Tuning a minibinder against a carboxymuconolactone decarboxylase-like protein

The target was a protein containing a carboxymuconolactone decarboxylase-like domain, and the sequence used may represent just one domain of it. Its binding site spanned several helices and nearby loops, mixing hydrophobic patches with lysines, histidines and glutamates.

Target sequence: MEARMNGPVNADVLTGIQHLMKAIHGSGADPLVLELVHLRASQINGCSPCVFAGVESAKKHGETDERLHNVVTWRETPFFSEEERAALALTEAATRIQDGAPGVTDEIWDAAADHFDEKQLSAIIMNIAMTNFFNRINRATREQAGKTW

Starting binder sequence: SLDELVEKAIDAIKEKGAPSYFYSVMSEVYKELLEAGYSEDEARDIFDEAFDRVFDYLKEKYGPKFIYF

The two are predicted to dock like this:
């Protein structure tokens, strides 16, 4: 399967991404949490290069196969802390946007707010949005997993 | 020093051969600055400069697509 185009890259877009990702990763949010957020949103949206890159990064950062295999089933596995589960729930609710659906409920919000301060929570929400942004671009262009740089 | 932070971050990414580490590595840099006792404003200034230097290095080495995932 081939990509439809060689990725839409524009200097203004790159500069914008640079500033947004700098804000996210200079927030104090736990990088392991941000990786879980990225991976879960990418699975939901079916972004193969995003999942491939996320798993590669997580493994090199010390994630176990046991945890990685079970991110999709996090609700029913014992491998994630309450903090990580709150971030995963928020990610799913903020990714699965549907007309008429409740989205991020008060229960989901309150659980996340119990574990993350305002700055961290803002970064997590921005990271969900940026991951969805990448997912949509890569899905539209049919970018492929397994490409090297 | 800032130069040392940048080199350390670049070396970590190069050792693993994958620019996908960029964001995670930079989050660790920020955490380390806070743990070293810098104020949030000081840590952000140092981090912003380090981030931009590592970003420019990766863009030159891998091309612009490394940031899209």
């Amino acid at each position: 399967m081939e990509a439809r185009m060689n990725g839409p890259v524009n200097a203004d877009v790159l500069t914008g991404i640079q500033h947004l990702m700098k804000a996210i990763h200079g927030s104090g949010a736990d990088p392991l949490v941000l990786e879980l957020v990225h991976l879960r949103a990418s699975q939901i949206n079916g972004c193969s290069p995003c999942v491939f890159a996320g798993v590669e990064s997580a493994k090199k950062h010390g994630e176990t196969d046991e945890r990685l295999h079970n991110v999709v089933t996090w609700r029913e596995t014992p491998f994630f802390s309450e903090e990580e589960r709150a971030a995963l729930a928020l990610t799913e609710a903020a990714t699965r946007i549907q007309d008429g659906a409740p989205g991020v409920t008060d229960e989901i919000w309150d659980a996340a707010a119990d574990h993350f301060d305002e700055k961290q929570l803002s970064a997590i929400i921005m990271n969900i949005a940026m991951t969805n942004f990448f997912n949509r671009i890569n899905r539209a262009t049919r970018e492929q997993a397994g490409k090297t740089w | 020093s800032l130069d040392e932070l940048v080199e350390k971050a670049i070396d970590a990414i190069k050792e693993k051969g994958a620019p996908s580490y960029f964001y995670s590595v930079m989050s660790e840099v920020y955490k380390e600055l806070l743990e070293a006792g810098y104020s949030e404003d000081e840590a952000r200034d140092i981090f912003d400069e380090a981030f931009d230097r590592v970003f420019d290095y990766l863009k030159e080495k891998y091309g612009p697509k490394f940031i899209y995932f």

The 69-residue binder met this site mainly through its second and third helices and its C-terminal tail. Helix 2 lay against target H25, P31, E35 and H61, helix 3 ran along the target's Q18 to G26 stretch, and the tail reached target V9, I17 and N138. All structures and binding outcomes described here came from computational predictions, not measurements. Each variant was made from the best design up to that point, called the parent sequence, and edits always refer to the binder.

The first variant combined E28Y, D48N and F69R, and the modelled interaction was essentially unchanged. Y28 rested on target P31 and H61 as the glutamate had, and N48 stayed against target K22. At the tail's tip, R69 kept target W149, traded A53 for P49 and made a backbone hydrogen bond to H38. With much of the packing preserved, these positions seemed tolerant. The starting design remained the parent sequence.

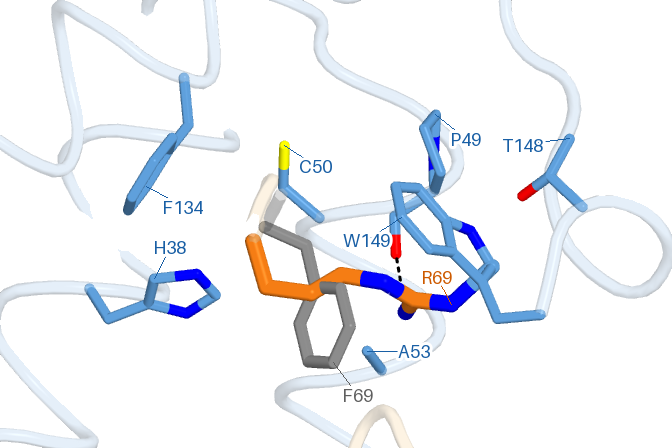
F69R beside target H38, P49, A53 and W149, with the old side chain gray, the new one orange and target residues blue, as in all close-ups. Here and below, any dashes link polar atoms that lie close in one sampled model; the discussion ignores those that don't recur across predictions.

With S24Q, E40W and F47D, the modelled interaction became far weaker, and the binder could not be placed reliably. In the parent sequence, S24 had hydrogen-bonded to target E35 and H61, E40 had formed a salt bridge with target K119, and F47 had covered target K22, H25 and G26. Removing a charge pair and replacing a packed ring with a carboxylate could both have been costly, but no edit could be singled out.

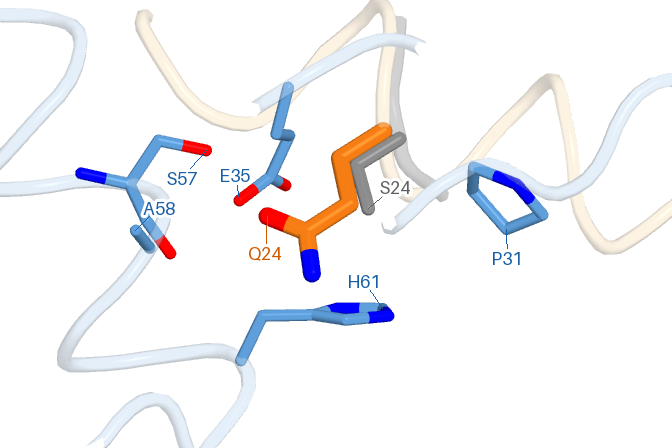
S24Q near target E35, S57 and H61, with the variant overlaid on the earlier design's pose.

Pairing K16E with F51D weakened the modelled interaction. E16 still touched target K60. On helix 3, however, F51 had spread across target Q18, M21 and K22, whereas D51 reached only K22. Binder S27 also lost its hydrogen bond to target H25. A short, charged side chain is a poor cover for methionine, making F51D the likelier cause. Neither edit was kept.

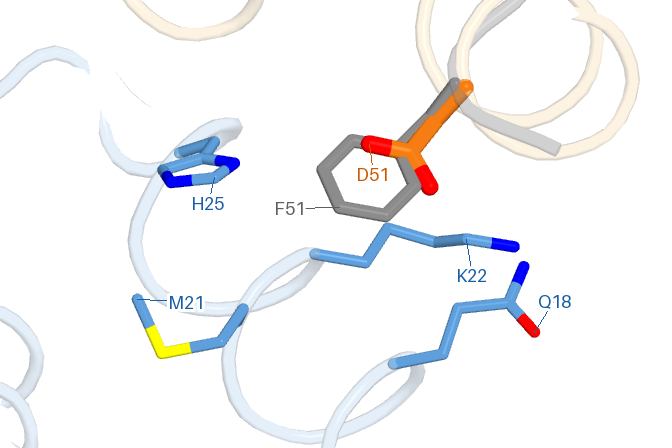
F51D facing target Q18, M21, K22 and H25.

Next came K31R and Y68L, and the modelled interaction got stronger. On helix 2, K31 had only grazed target P31, while R31 settled against both G28 and P31. In the tail, L68 gave up the tyrosine's hydrogen bond to the target's P8 backbone and its packing with I17 and I137, but kept V9, gained F134 and preserved the backbone hydrogen bond to N138. A better fit at either spot may have helped, and both edits entered the parent sequence.

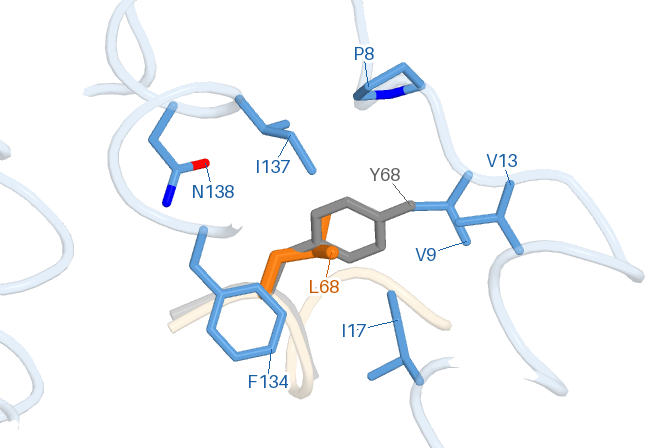
Y68L among target V9, I17, F134, I137 and N138.

A variant carrying A9V, I67V and F69Q strengthened the modelled interaction and became the parent sequence. Binder position 9, in helix 1, made no lasting target contact before or after, and V67 covered target L14 and I17 as isoleucine had. Q69 left target A53, stayed on W149 and hydrogen-bonded through its backbone to H38, while binder L68 picked up target I137. The tail may have seated better, although the H38 bond had also appeared with F69R without an overall gain.

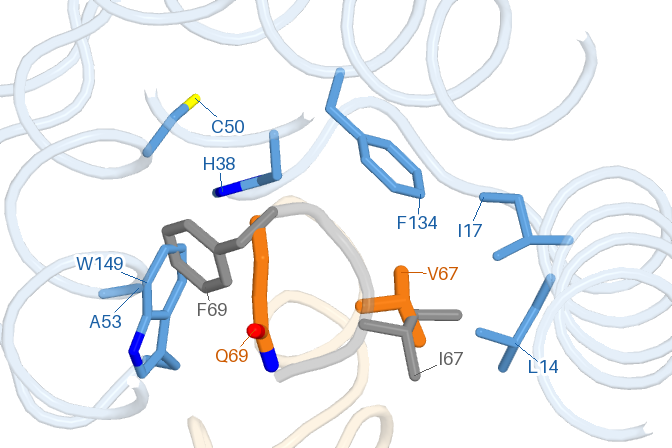
F69Q and I67V with target L14, I17, H38, A53 and W149.

On helix 2, S20P, Y23F and E28D together made the modelled interaction stronger. P20 lost the serine's hydrogen bond to target E56 but packed against W149 as well as A53. F23 retained the tyrosine's contacts with target M21 and H25, and the shorter D28 still hydrogen-bonded to target H61. Proline suits the start of a helix and often stacks on tryptophan, which offered one possible explanation. All three edits were carried forward.

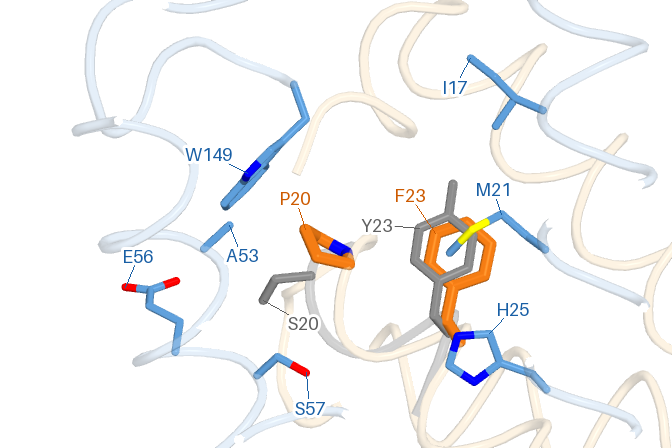
Y23F and S20P alongside target M21, H25, A53, E56 and W149.

The combination of S1L, A18D and F47H left the modelled interaction about where it was. Binder position 1 stayed out of the interface, and D18, in the loop before helix 2, added a salt bridge to target K60. H47 preserved the ring's packing on target K22, H25 and G26 and hydrogen-bonded to the H25 backbone. Lost packing elsewhere, including binder P20 on target A53, may have offset these additions. The parent sequence stood.

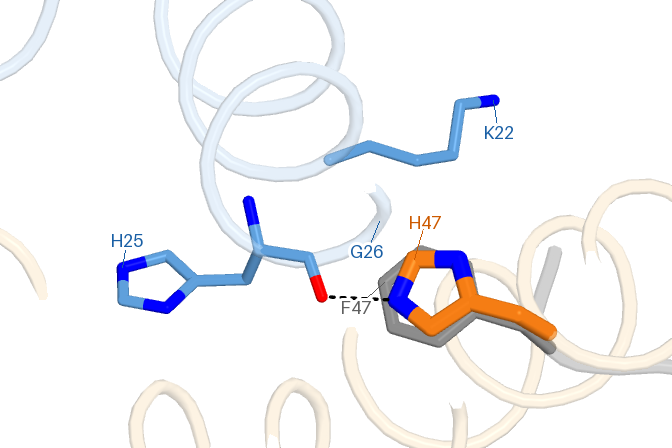
F47H against target K22, H25 and G26.

K16F with S24N made no appreciable difference to the modelled interaction. At the end of helix 1, F16 still leaned on target K60 but no longer hydrogen-bonded to it. N24 kept the bond to target E35, added one to S57 and reached P31. Gains and losses may have balanced, and the edits were set aside.

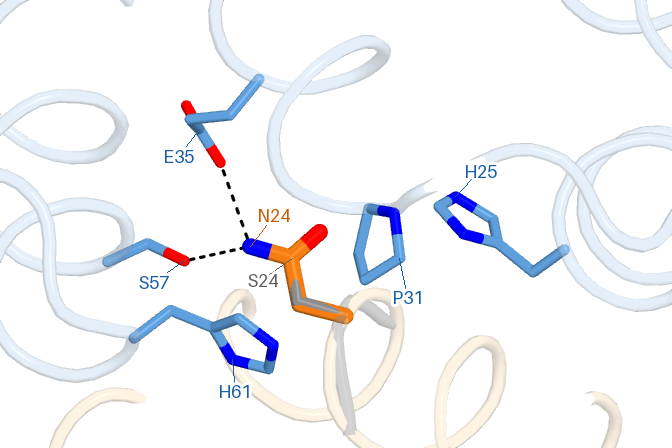
S24N surrounded by target P31, E35, S57 and H61.

When Y30H, F47Q and F51Y were introduced, the modelled interaction got much weaker. Y30 had lain along target G26, S27 and G28, but H30 found no stable contact, and Q47 only brushed target H25 and G26. Binder R31 also lost its hold on target G28 and D30. Y51 gained hydrogen bonds to the backbone of target Q18 and K22, apparently too little to make up for uncovering the neighbouring turn. The variant was dropped.

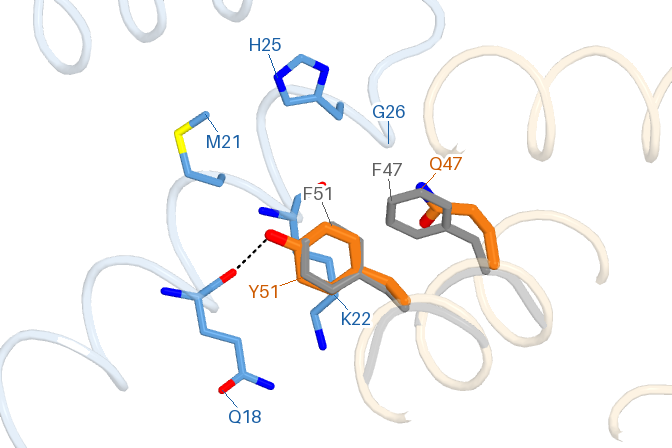
F51Y and F47Q along target Q18, M21, K22, H25 and G26.

K16A, G17D and F47H produced a stronger modelled interaction and a new parent sequence. A16 kept its packing and backbone hydrogen bond with target K60, losing the bond made by the lysine side chain, and D17 only skimmed target W149. H47 again added a hydrogen bond to the target's H25 backbone. Since F47H had also appeared in a neutral variant, that bond was not an obvious cause. Making the binder more negative near target K60 may have contributed.

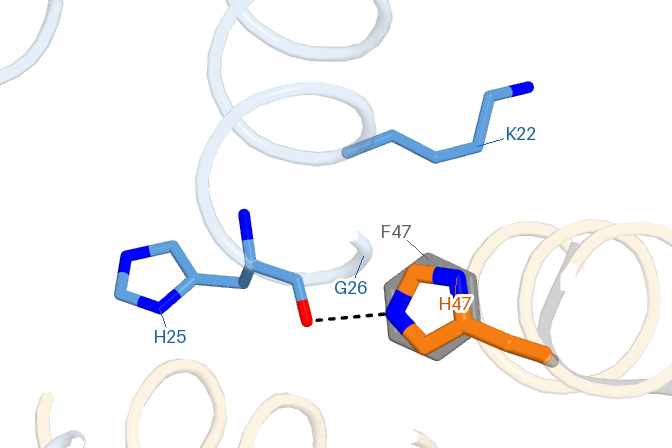
F47H next to target K22, H25 and G26.

The variant with S27A, Y62T and Q69R held the modelled interaction level and was not adopted. A27 stayed against target H25 and P31 without the serine's hydrogen bonds, and T62 largely withdrew from target W149. Meanwhile R69 formed a salt bridge with target E35 and packed against H38 and F134, which perhaps compensated.

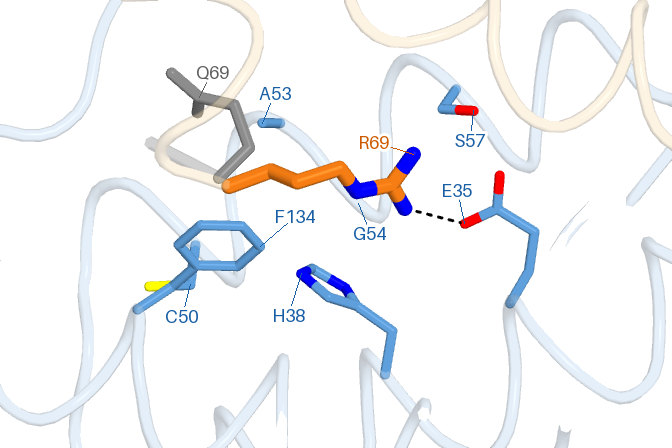
Q69R near target E35, H38, A53 and F134.

Tried alone, A18D had little effect on the modelled interaction. The alanine's packing on target K60 gave way to a hydrogen bond with the S57 backbone, and the earlier salt bridge did not recur. An aspartate in this loop seemed to have no fixed partner, and alanine stayed.

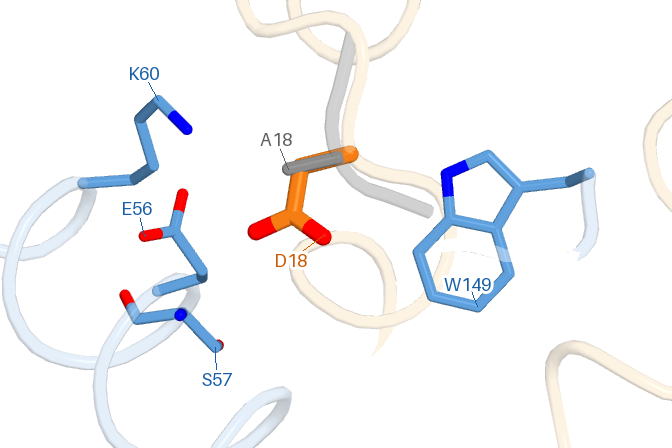
A18D beside target E56, S57, K60 and W149.

After D41E, the modelled interaction was much the same, so the parent sequence was retained. Neither acid at this helix 3 position made persistent contact with the target, and the extra methylene presumably had nothing to engage.

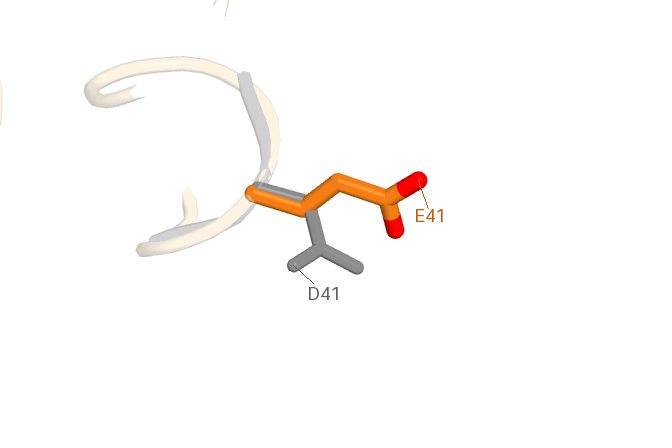
D41E, with no target residue close enough to be drawn.

A18E, F23E and S24A gave a weaker modelled interaction and were discarded. E18 shifted from target K60 to E56, and A24 could not make the serine's hydrogen bond to target E35. E23 still touched target M21 and H25, even adding a hydrogen bond to the histidine, but placed a charge where a ring had covered methionine. The cost of stripping water from that charge and the missing E35 bond were both plausible causes.

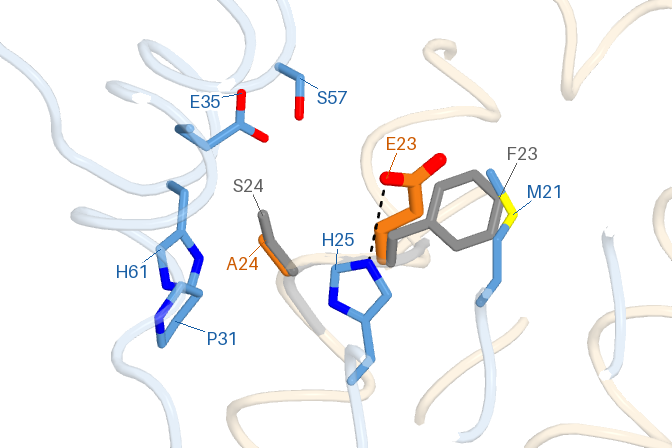
F23E and S24A opposite target M21, H25, E35 and H61.

With P20A, H47F and V67P, the modelled interaction hardly moved. A20 lost the proline's close packing on target A53 and W149, F47 kept the histidine's packing without its hydrogen bond, and P67 still covered target L14 and I17. Binder D17 gained a salt bridge to target K147, possibly making up for the losses. Either ring appeared workable at binder position 47, and the parent sequence was unchanged.

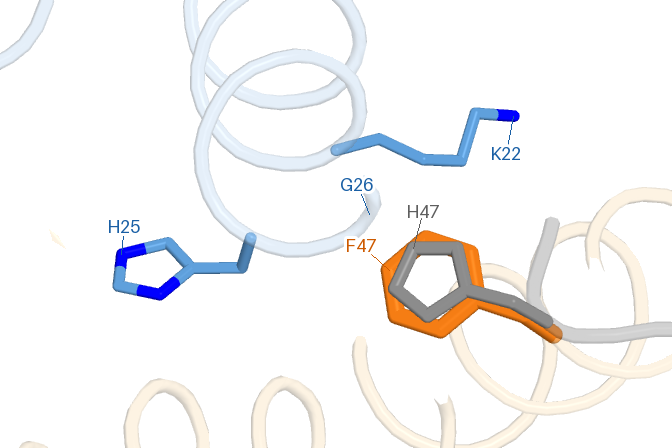
H47F over target K22, H25 and G26.

P19D and D52L together weakened the modelled interaction sharply. D19 remained against target W149, though a carboxylate is a less natural partner for tryptophan than proline is. L52 packed on target Q18, H19 and K22 but gave up the aspartate's salt bridge to K22 and side-chain hydrogen bond to Q18. The bridge from binder E40 to target K119 vanished too. New contacts, including a bridge from binder D48 to target K22, evidently did not compensate, and neither edit was kept.

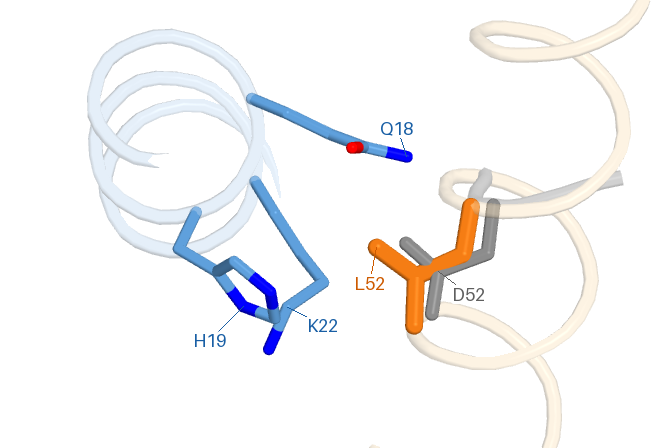
D52L facing target Q18, H19 and K22.

The single edit D17I left the modelled interaction about as strong as before and was not carried forward. The aspartate had made only glancing contact with target W149, and isoleucine made none that lasted. This suggested that a negative charge at binder position 17 was not essential.

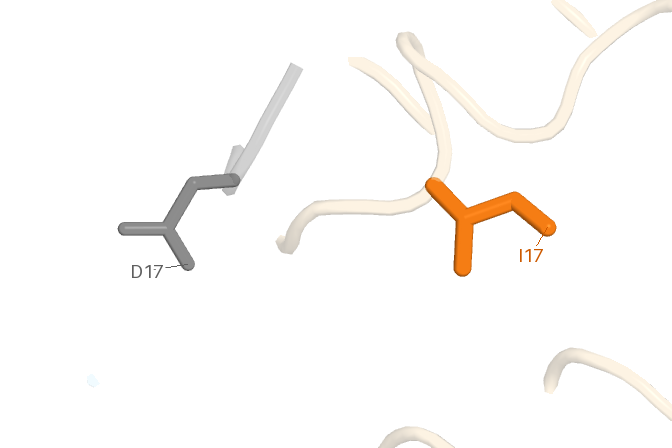
D17I, with the old binder overlaid on the new pose and no target residue near enough to show.

K59V, late in helix 3, made the modelled interaction stronger and joined the parent sequence. Both side chains touched target L14, but valine offered a compact, uncharged surface that probably suited the leucine better. The tail also gained contacts: binder K65 hydrogen-bonded to the backbone of target K147 and packed on T148, while binder F66 formed a backbone-to-backbone hydrogen bond with target T148.

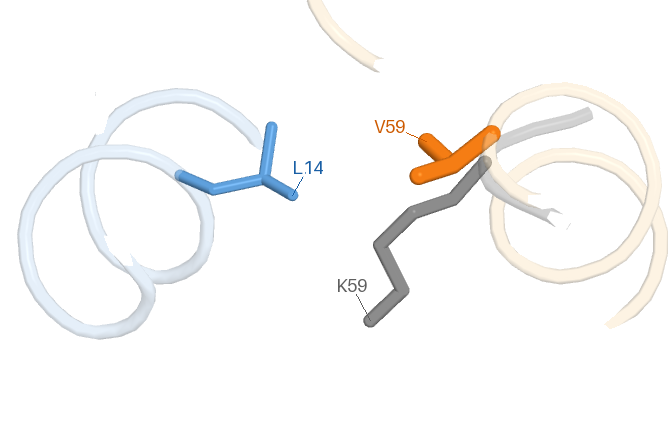
K59V beside target L14.

Combining D48N with L68V brought no clear change in the modelled interaction. N48 still lay on target K22, and V68 kept the leucine's contacts with target V9, F134, I137 and N138. The tail's new hydrogen bonds and the contact between binder V59 and target L14 disappeared, perhaps balanced by gains that included a salt bridge from binder D17 to target K147. The edits were not retained.

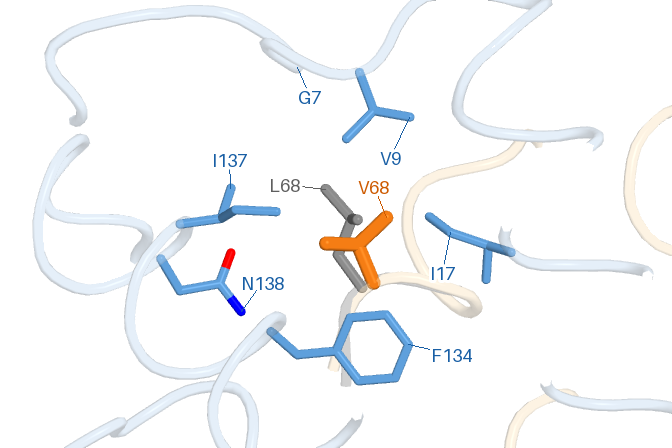
L68V among target V9, I17, F134, I137 and N138.

The best design overall was therefore the K59V variant, which also carried A9V, K16A, G17D, S20P, Y23F, E28D, K31R, F47H, I67V, Y68L and F69Q. Its modelled interaction was far stronger than the starting design's, and its interface was predicted with confidence.

Final binder sequence: SLDELVEKVIDAIKEADAPPYFFSVMSDVYRELLEAGYSEDEARDIHDEAFDRVFDYLVEKYGPKFVLQ

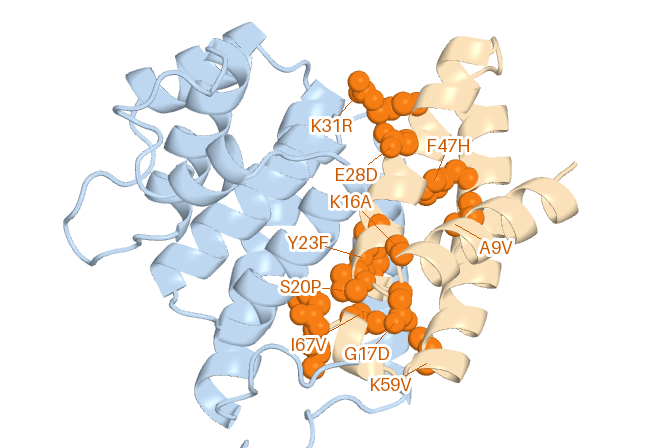
The final complex, with the target pale blue, the binder pale orange and side chains that differ from the start as orange spheres.

For this target, the predictions favored rings at binder positions 23, 30, 47 and 51, covering the target from M21 to G28: phenylalanine or tyrosine at 23, tyrosine at 30, histidine or phenylalanine at 47 and phenylalanine at 51. Around them, they favored matched polar groups, with serine or asparagine at 24 for target E35, arginine at 31 for the target's G28 loop, and acids at 40 and 52 for target K119 and K22. Binder prolines at 19 and 20 suited target W149, and compact nonpolar side chains at 59, 67 and 68 suited the target's V9, L14, I17 and F134. Binder positions 17, 18, 41, 48 and 69 were more forgiving.

Predicted binding suffered in variants that put acids at the binder's packing positions 19, 23, 47 or 51, uncovered the turn around target G26, or removed the acid at binder position 40 or 52. Those edits always came with others, so they are best read as patterns to avoid, and only valine at 59 had its predicted benefit shown in isolation.